# Side-chain changes in a minibinder for fungal eIF5A

The target is fungal eukaryotic translation initiation factor 5A (eIF5A): MSDHEEDQHQVEAQGSSGASLTFPMQCSGLRKNGHVVIKGRPCKIVDMSTSKTGKHGHAKVHLVAIDIFTGKKLEDISPSTHNMDVPNVKRTEYTLMDIDDDFLNLLNADGTPKDDVKVPEGEIGAQIKKEFAEGKELTITVVAAMGEEQAIAVRAVSGN

The starting design is a 93-residue minibinder: SNEEELSEEEREERNREKAKQYLEKLRKMKEEGKYDKDEIWEIFYALLLMYPDEEELYNKLFKIFDRLKKGEGTLKELVEETIEVLEEFLASQ

The predicted pose of the binder on its target:
């Protein structure tokens, strides 16, 4: 009955399941603007549609989603009762202390440093560099999912 | 009446042609021994979307697709199984 590969998978799932970066949800429980894993990528759902096979068929869900880090569009189709993986997506705000060699030197609210986030490409990265060079106190929003992180927003702390 | 029947038959013929094209792509992968997970994923996505009303075909294809998503089995094994499923389906048409 037992298979070596199945035993190995069970051991990994049960022995290390507390480190899981995703959780299961029935496809029917997904919602637009929620998250789902497609092709191993954490994605934000931008469109959903449901079709039913024949009069007695089961509902099938068509998902269109955007990779939250690369911006690539990904699509998937699954029965509504099938379990999908949903990434745990965390958004954290940090104070920007310095920019060193294209990395953001960030400060947690508790005062601990975080220096492993790159300056993002594009407009957000340019804005961060410009406003920091202007001497502004900046708050950086970093999104994290499935072992990846990216700065996605910047705002100046109000001087009021 | 006749126009609607021809349109429906024409849609089914188009789907058969596309399914044969996908079968040929899978056969080429097997012949060359070169398997691209992204291309295989796109083939499954297209087939499952094309045949929502063919419950038996859909269930067989989705079982293989689910293994692809989970990384269970080799791409060679999954492609070979898919070829068999498609050949059986097209022969029944």
């Amino acid at each position: 009955m037992s298979d070596h590969e199945e035993d190995q998978h069970q051991v990994e799932a049960q022995g290390s399941s507390g480190a899981s970066l995703t959780f299961p949800m029935q496809c029917s429980g997904l919602r637009k603007n929620g998250h789902v894993v497609i092709k191993g990528r954490p994605c934000k759902i931008v469109d959903m549609s449901t079709s039913k096979t024949g009069k007695h068929g089961h509902a099938k869900v068509h998902l269109v989603a955007i990779d939250i880090f690369t911006g690539k569009k990904l699509e998937d189709i699954s029965p509504s009762t099938h379990n999908m993986d949903v990434p745990n997506v965390k958004r954290t705000e940090y104070t920007l202390m310095d920019i060193d060699d294209d990395f953001l030197n960030l400060l947690n609210a508790d005062g601990t440093p975080k220096d492993d986030v790159k300056v993002p490409e594009g407009e957000i990265g340019a804005q961060i560099k410009k406003e920091f060079a202007e001497g502004k106190e900046l708050t950086i929003t970093v999104v994290a999912a499935m072992g990846e992180e990216q700065a996605i927003a910047v705002r100046a702390v109000s001087g009021n | 009446s006749n126009e609607e029947e021809l349109s429906e038959e024409e849609r089914e013929e188009r789907n058969r042609e596309k399914a044969k094209q996908y079968l040929e792509k899978l056969r080429k992968m097997k012949e060359e021994g070169k398997y691209d997970k992204d291309e295989i994923w796109e083939i499954f996505y297209a087939l499952l979307l094309m045949y929502p009303d063919e419950e038996e075909l859909y269930n067989k294809l989705f079982k293989i697709f689910d293994r692809l998503k989970k990384g269970e089995g080799t791409l060679k094994e999954l492609v070979e199984e898919t070829i068999e499923v498609l050949e059986e389906f097209l022969a029944s048409q």

The site lies mostly on the target's β-strands, taking in I38, K52, T53, G57, K60, H62, K72 and the stretch from E75 to P79, along with loop residues K39, G54 and H56. All structures and outcomes here come from computation, not from measurement.

Each mutant makes one change to the parent sequence, meaning the best design so far. At first this is the starting design, which the prediction cannot place reliably on the target.

## Y to W at position 45

Changing Y to W at position 45, in the binder's second helix, is predicted to be damaging. Tryptophan offers a larger aromatic surface and lacks tyrosine's hydroxyl. Neither design has a dependable position on the target, however, so contacts cannot explain the result. Y45 stays.

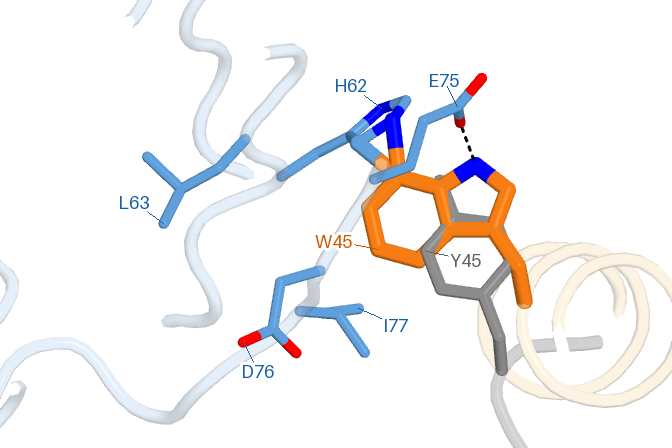
Y to W at position 45, with the old side chain in gray, the new one in orange, and target H62, L63, E75, D76 and I77 in blue. Each close-up shows one of several predicted models, with close polar atoms joined by dashes; only those that persist from model to model count as bonds in the text.

## L to D at position 48

The mutant with L to D at position 48, also in helix 2, comes out behind in the prediction. Aspartate puts a charge in place of a hydrophobic group and is a poorer helix former. Either could matter, but the binding arrangement remains uncertain for both designs. The change is dropped.

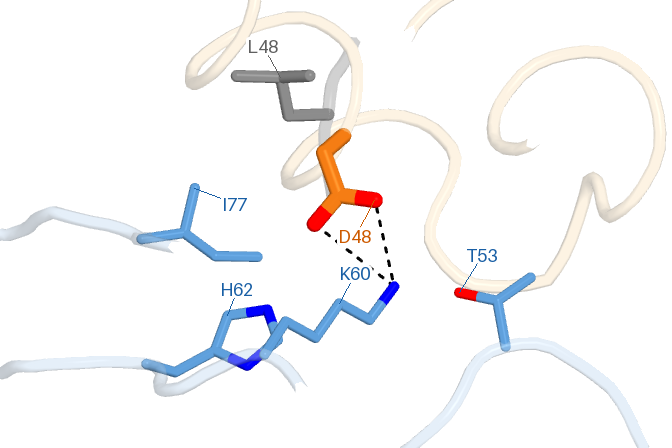
L to D at position 48, shown with target T53, K60, H62 and I77.

## E to Q at position 55

With E to Q at position 55, in helix 3, the design is expected to be a weaker binder. Glutamine keeps roughly the same shape while removing a negative charge. That charge may be useful near a lysine-rich site, although there is no trustworthy complex in which to check. The parent sequence stands.

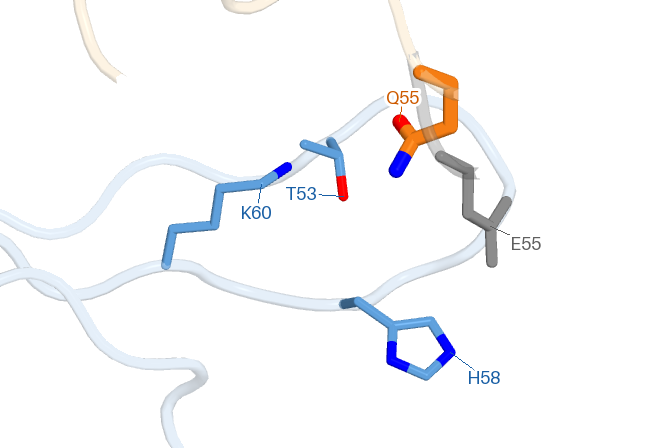
E to Q at position 55, alongside target T53, H58 and K60.

## Y to E at position 58

Changing Y to E at position 58, in helix 3, is predicted to be advantageous. The binder now takes up a well-defined position. Its E58 forms a salt bridge with target K60 and a hydrogen bond with target T53, while resting against both. A carboxylate can pair with lysine's positive charge as tyrosine cannot, which plausibly helps locate the helix. E58 joins the parent sequence.

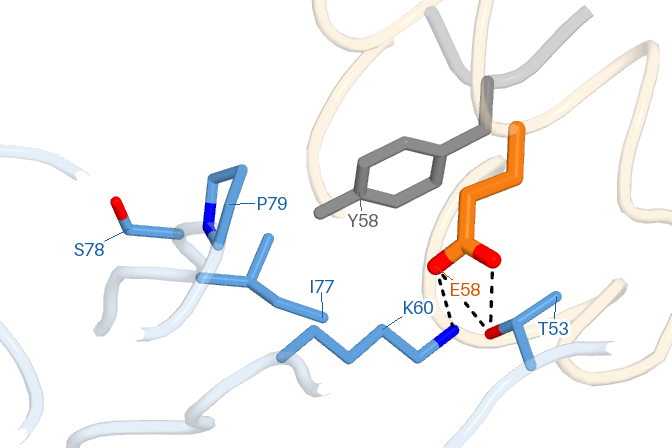
Y to E at position 58, with target T53, K60, I77, S78 and P79.

## K to F at position 37

The mutant carrying K to F at position 37, in helix 2, comes out far ahead in the prediction. The old lysine has no lasting contact with the target, whereas phenylalanine lies against target K39. Binder D38 also gains a salt bridge to K39.

A lysine has a hydrocarbon stem as well as a charged tip, so it can partner both a ring and an acid. Removing a nearby positive charge may help too. F37 is carried forward with E58.

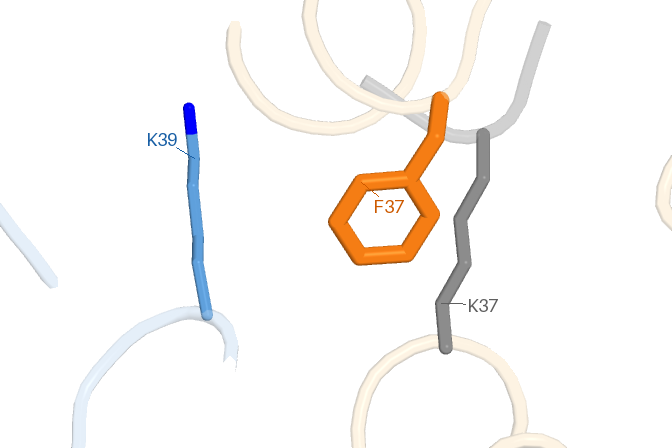
K to F at position 37, beside target K39.

## F to Y at position 65

Changing F to Y at position 65, in helix 3, is expected to give a weaker binder. Phenylalanine only grazes target D76 and I77, and tyrosine adds a hydrogen bond to D76. Elsewhere, binder W41 loses its hydrogen bond to the backbone of target E75, binder E42 its salt bridge to target K39, and binder E58 its packing against target T53. Accommodating the hydroxyl seems to cost more than it earns, and F65 remains.

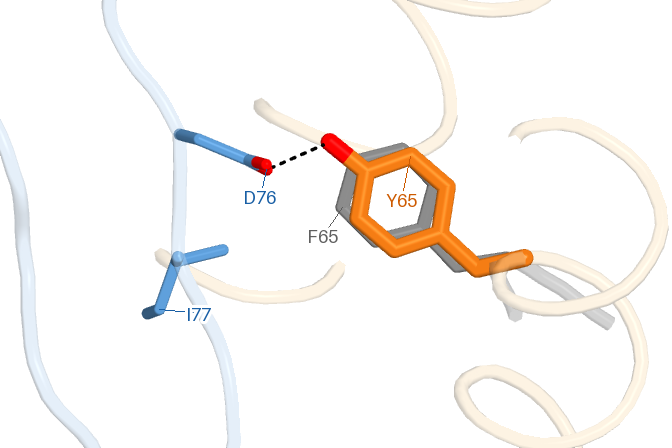
F to Y at position 65, with target D76 and I77.

## F to E at position 62

F to E at position 62, in helix 3, is predicted to be severely damaging. The parent's ring sits against target K60, I77, S78 and P79. Glutamate trades all this for a salt bridge to K60, and binder E58 loses its hydrogen bond and packing with target T53. An extra ion pair apparently cannot replace a ring covering a largely nonpolar patch. The parent sequence keeps F62.

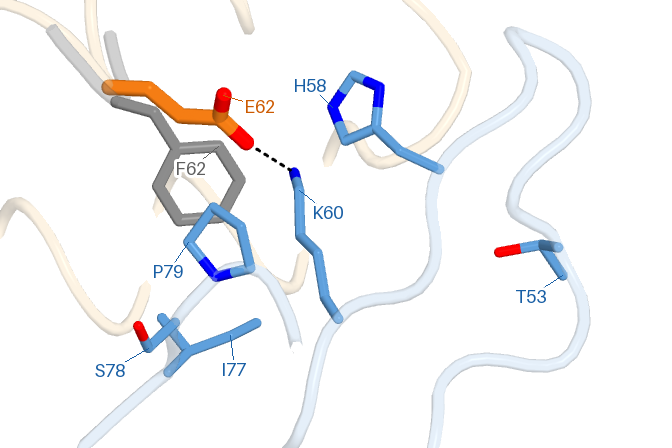
F to E at position 62, shown with target T53, H58, K60, I77, S78 and P79.

## F to L at position 62

With F to L at position 62, the mutant comes out behind in the prediction. Leucine is hydrophobic, but of the ring's target partners it retains only P79. A new contact between binder L49 and target H62 does not make up the difference. This suggests that reach and shape matter as well as hydrophobicity, and the change is set aside.

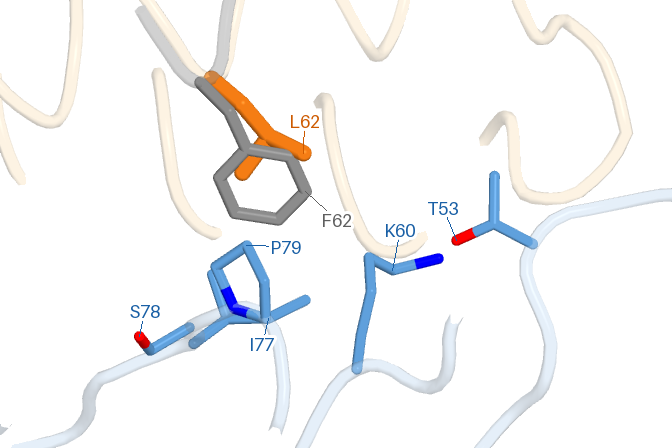
F to L at position 62, alongside target T53, K60, I77, S78 and P79.

## E to K at position 58

The mutant with E to K at position 58 is expected to be a much weaker binder. Glutamate engages target T53 and K60, but with lysine the binder can no longer be placed with confidence. Reversing the charge probably turns attraction to K60 into repulsion, consistent with glutamate's earlier advantage over neutral tyrosine. E58 is retained.

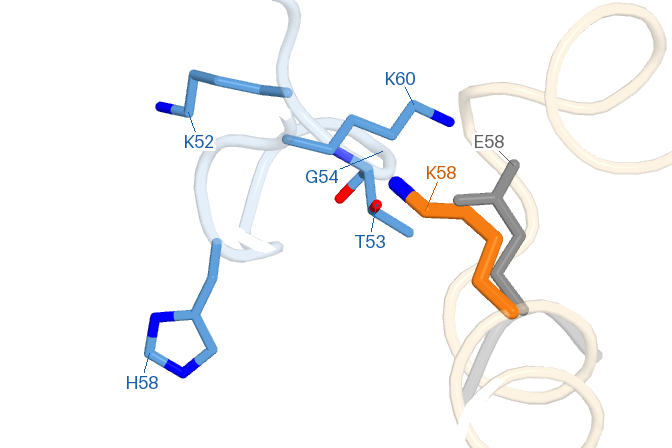
E to K at position 58, overlaid on the parent's pose, with target K52, T53, G54, H58 and K60.

## F to V at position 62

Changing F to V at position 62 puts the design far behind in the prediction. Like leucine, valine reaches only target P79, but here binder E58 also loses its hydrogen bond and packing with target T53. Both of the most damaging changes at 62 share that loss, suggesting that a large hydrophobic residue helps support E58 one helical turn away. F62 stays.

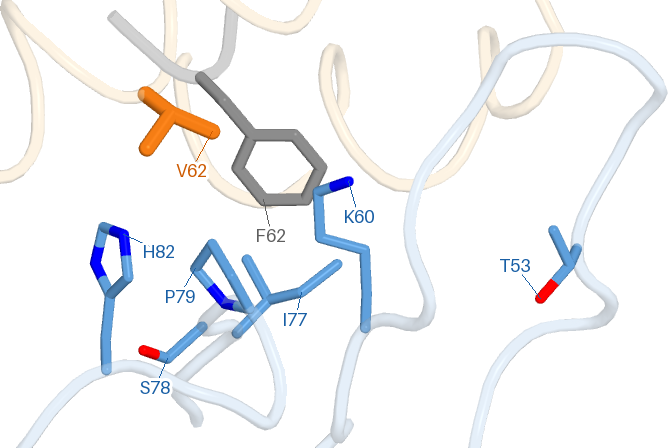
F to V at position 62, with target T53, K60, I77, S78, P79 and H82.

## Y to V at position 45

Y to V at position 45 is predicted to be highly advantageous. In the current parent sequence, tyrosine hydrogen-bonds to target H62 and E75 and lies against both, as well as D76 and I77. Valine keeps the packing along E75 to I77 and gives up the rest. Binder L49 now meets target H62, while binder E42 loses its salt bridge to target K39.

The design thus improves despite shedding polar contacts. A compact side chain may let helix 2 settle more comfortably against the strands, which would also fit the result with bulky tryptophan. V45 enters the parent sequence alongside F37 and E58.

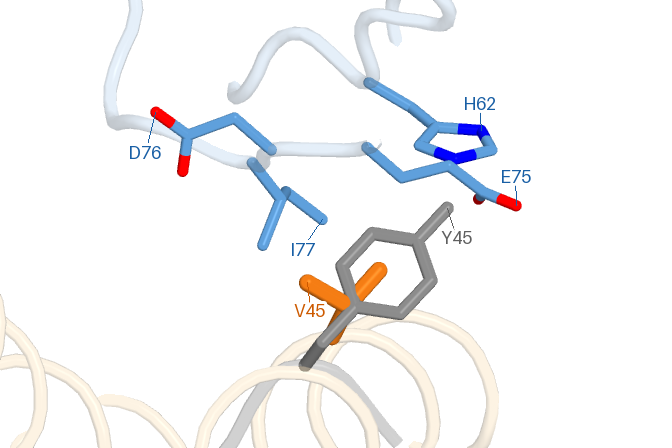
Y to V at position 45, shown with target H62, E75, D76 and I77.

## L to V at position 49

Changing L to V at position 49, in helix 2, is predicted to be tolerated, leaving the design about level. Leucine touches target H62 and I77, while the shorter valine touches only H62. The I77 contact may be dispensable because other binder residues also cover it. With no clear gain, L49 is kept.

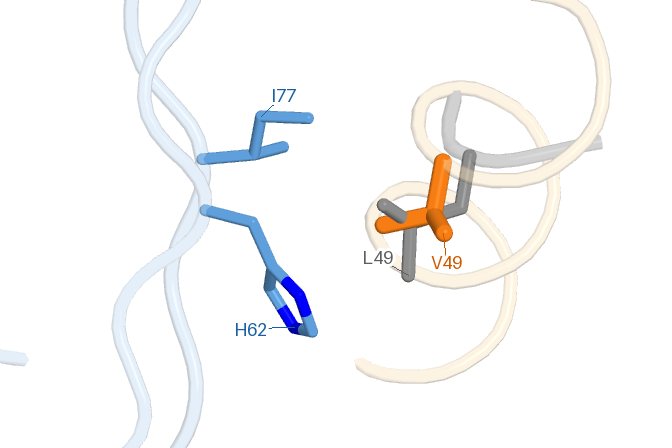
L to V at position 49, beside target H62 and I77.

## F to A at position 65

A weaker binder is expected from F to A at position 65. Alanine gives up the ring's glancing contact with target D76 and I77, and the backbone of binder L48 loses its hydrogen bond to target K60. So little direct contact hardly explains why phenylalanine beats both alanine and tyrosine; it may instead help position neighboring binder residues. The parent sequence is unchanged.

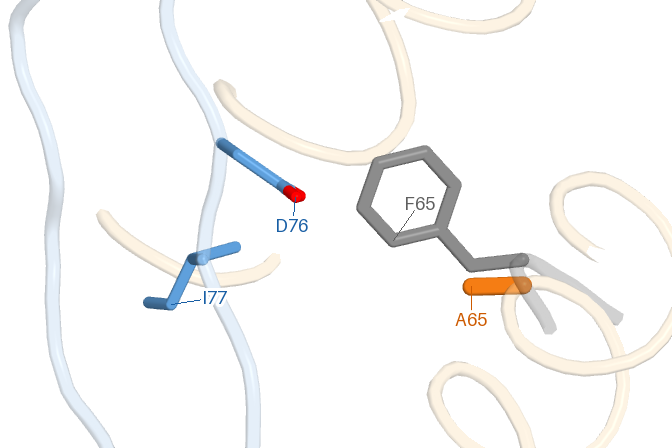
F to A at position 65, with target D76 and I77.

## L to E at position 48

The mutant carrying L to E at position 48 comes out behind in the prediction. Leucine rests on target I77, and its backbone hydrogen-bonds to target K60. Glutamate still touches I77 but meets K60 through a salt bridge instead. Meanwhile binder E58 loses its hydrogen bond to target T53, and binder F62 loses contact with target K60 and I77. The added acid may draw K60 out of a favorable arrangement, and aspartate also fares poorly here. L48 remains.

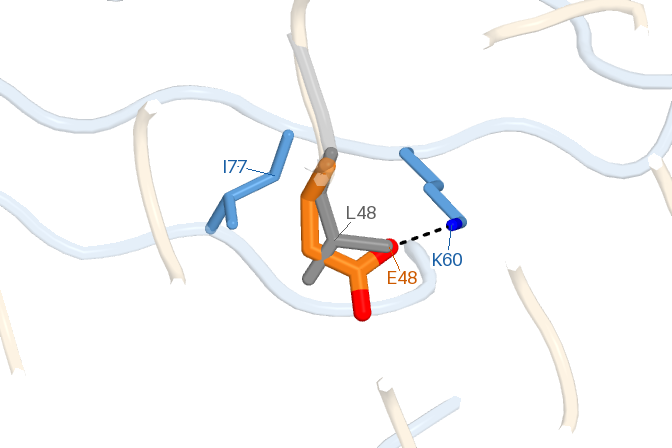
L to E at position 48, alongside target K60 and I77.

## L to I at position 48

With L to I at position 48, the prediction is essentially a tie. Isoleucine lacks the backbone hydrogen bond to target K60 but nestles against both K60 and I77. Taken with the acidic mutants, this suggests that hydrophobic character matters more here than exact branching. The change is not carried forward.

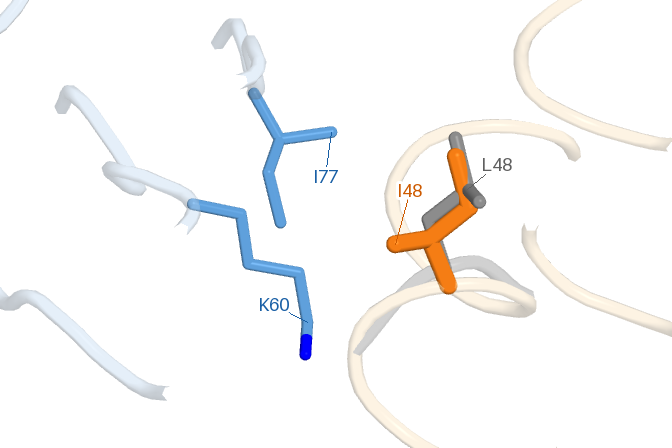
L to I at position 48, shown with target K60 and I77.

## The final design

The best design overall combines K to F at position 37, Y to V at position 45 and Y to E at position 58. It comes out far ahead of the starting design in the prediction, with a confidently modelled interface.

Its sequence is: SNEEELSEEEREERNREKAKQYLEKLRKMKEEGKYDFDEIWEIFVALLLMYPDEEELENKLFKIFDRLKKGEGTLKELVEETIEVLEEFLASQ

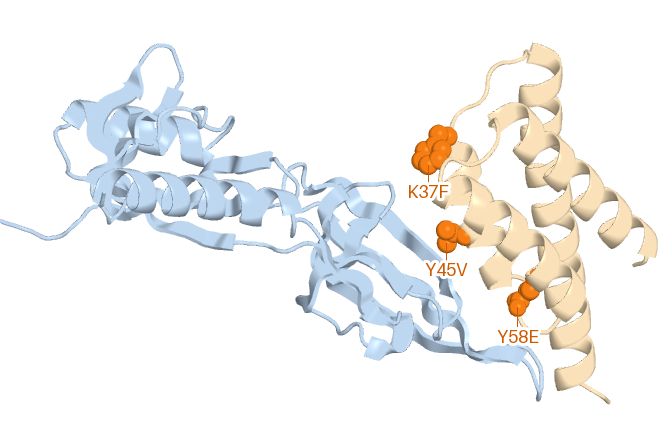
The final complex, with the target in pale blue, the binder in pale orange, and side chains that differ from the start as orange spheres.

## What this target wants from a binder

On binder helix 3, the predictions favor glutamate at 58 to engage target T53 and K60, and phenylalanine at 62 to cover target K60 and I77 to P79. They also favor keeping F65, despite its faint contact, and E55, which rests on target T53. Binder K69 pairs with target D76 and hydrogen-bonds to the I77 backbone, though no mutant tests it.

On helix 2, they favor phenylalanine at 37, with D38 beside it, against target K39. Compact valine suits position 45, and aliphatic side chains suit 48 and 49, near target I77 and H62. Binder W41, also untested, lies against target I38, K39 and D76 and hydrogen-bonds to the E75 backbone.

The predictions argue against lysine at binder positions 37 and 58, large rings at 45, acids at 48 and 62, and smaller hydrophobic residues at 62. They also disfavor adding a hydrogen bond or salt bridge where it disturbs the surrounding contacts.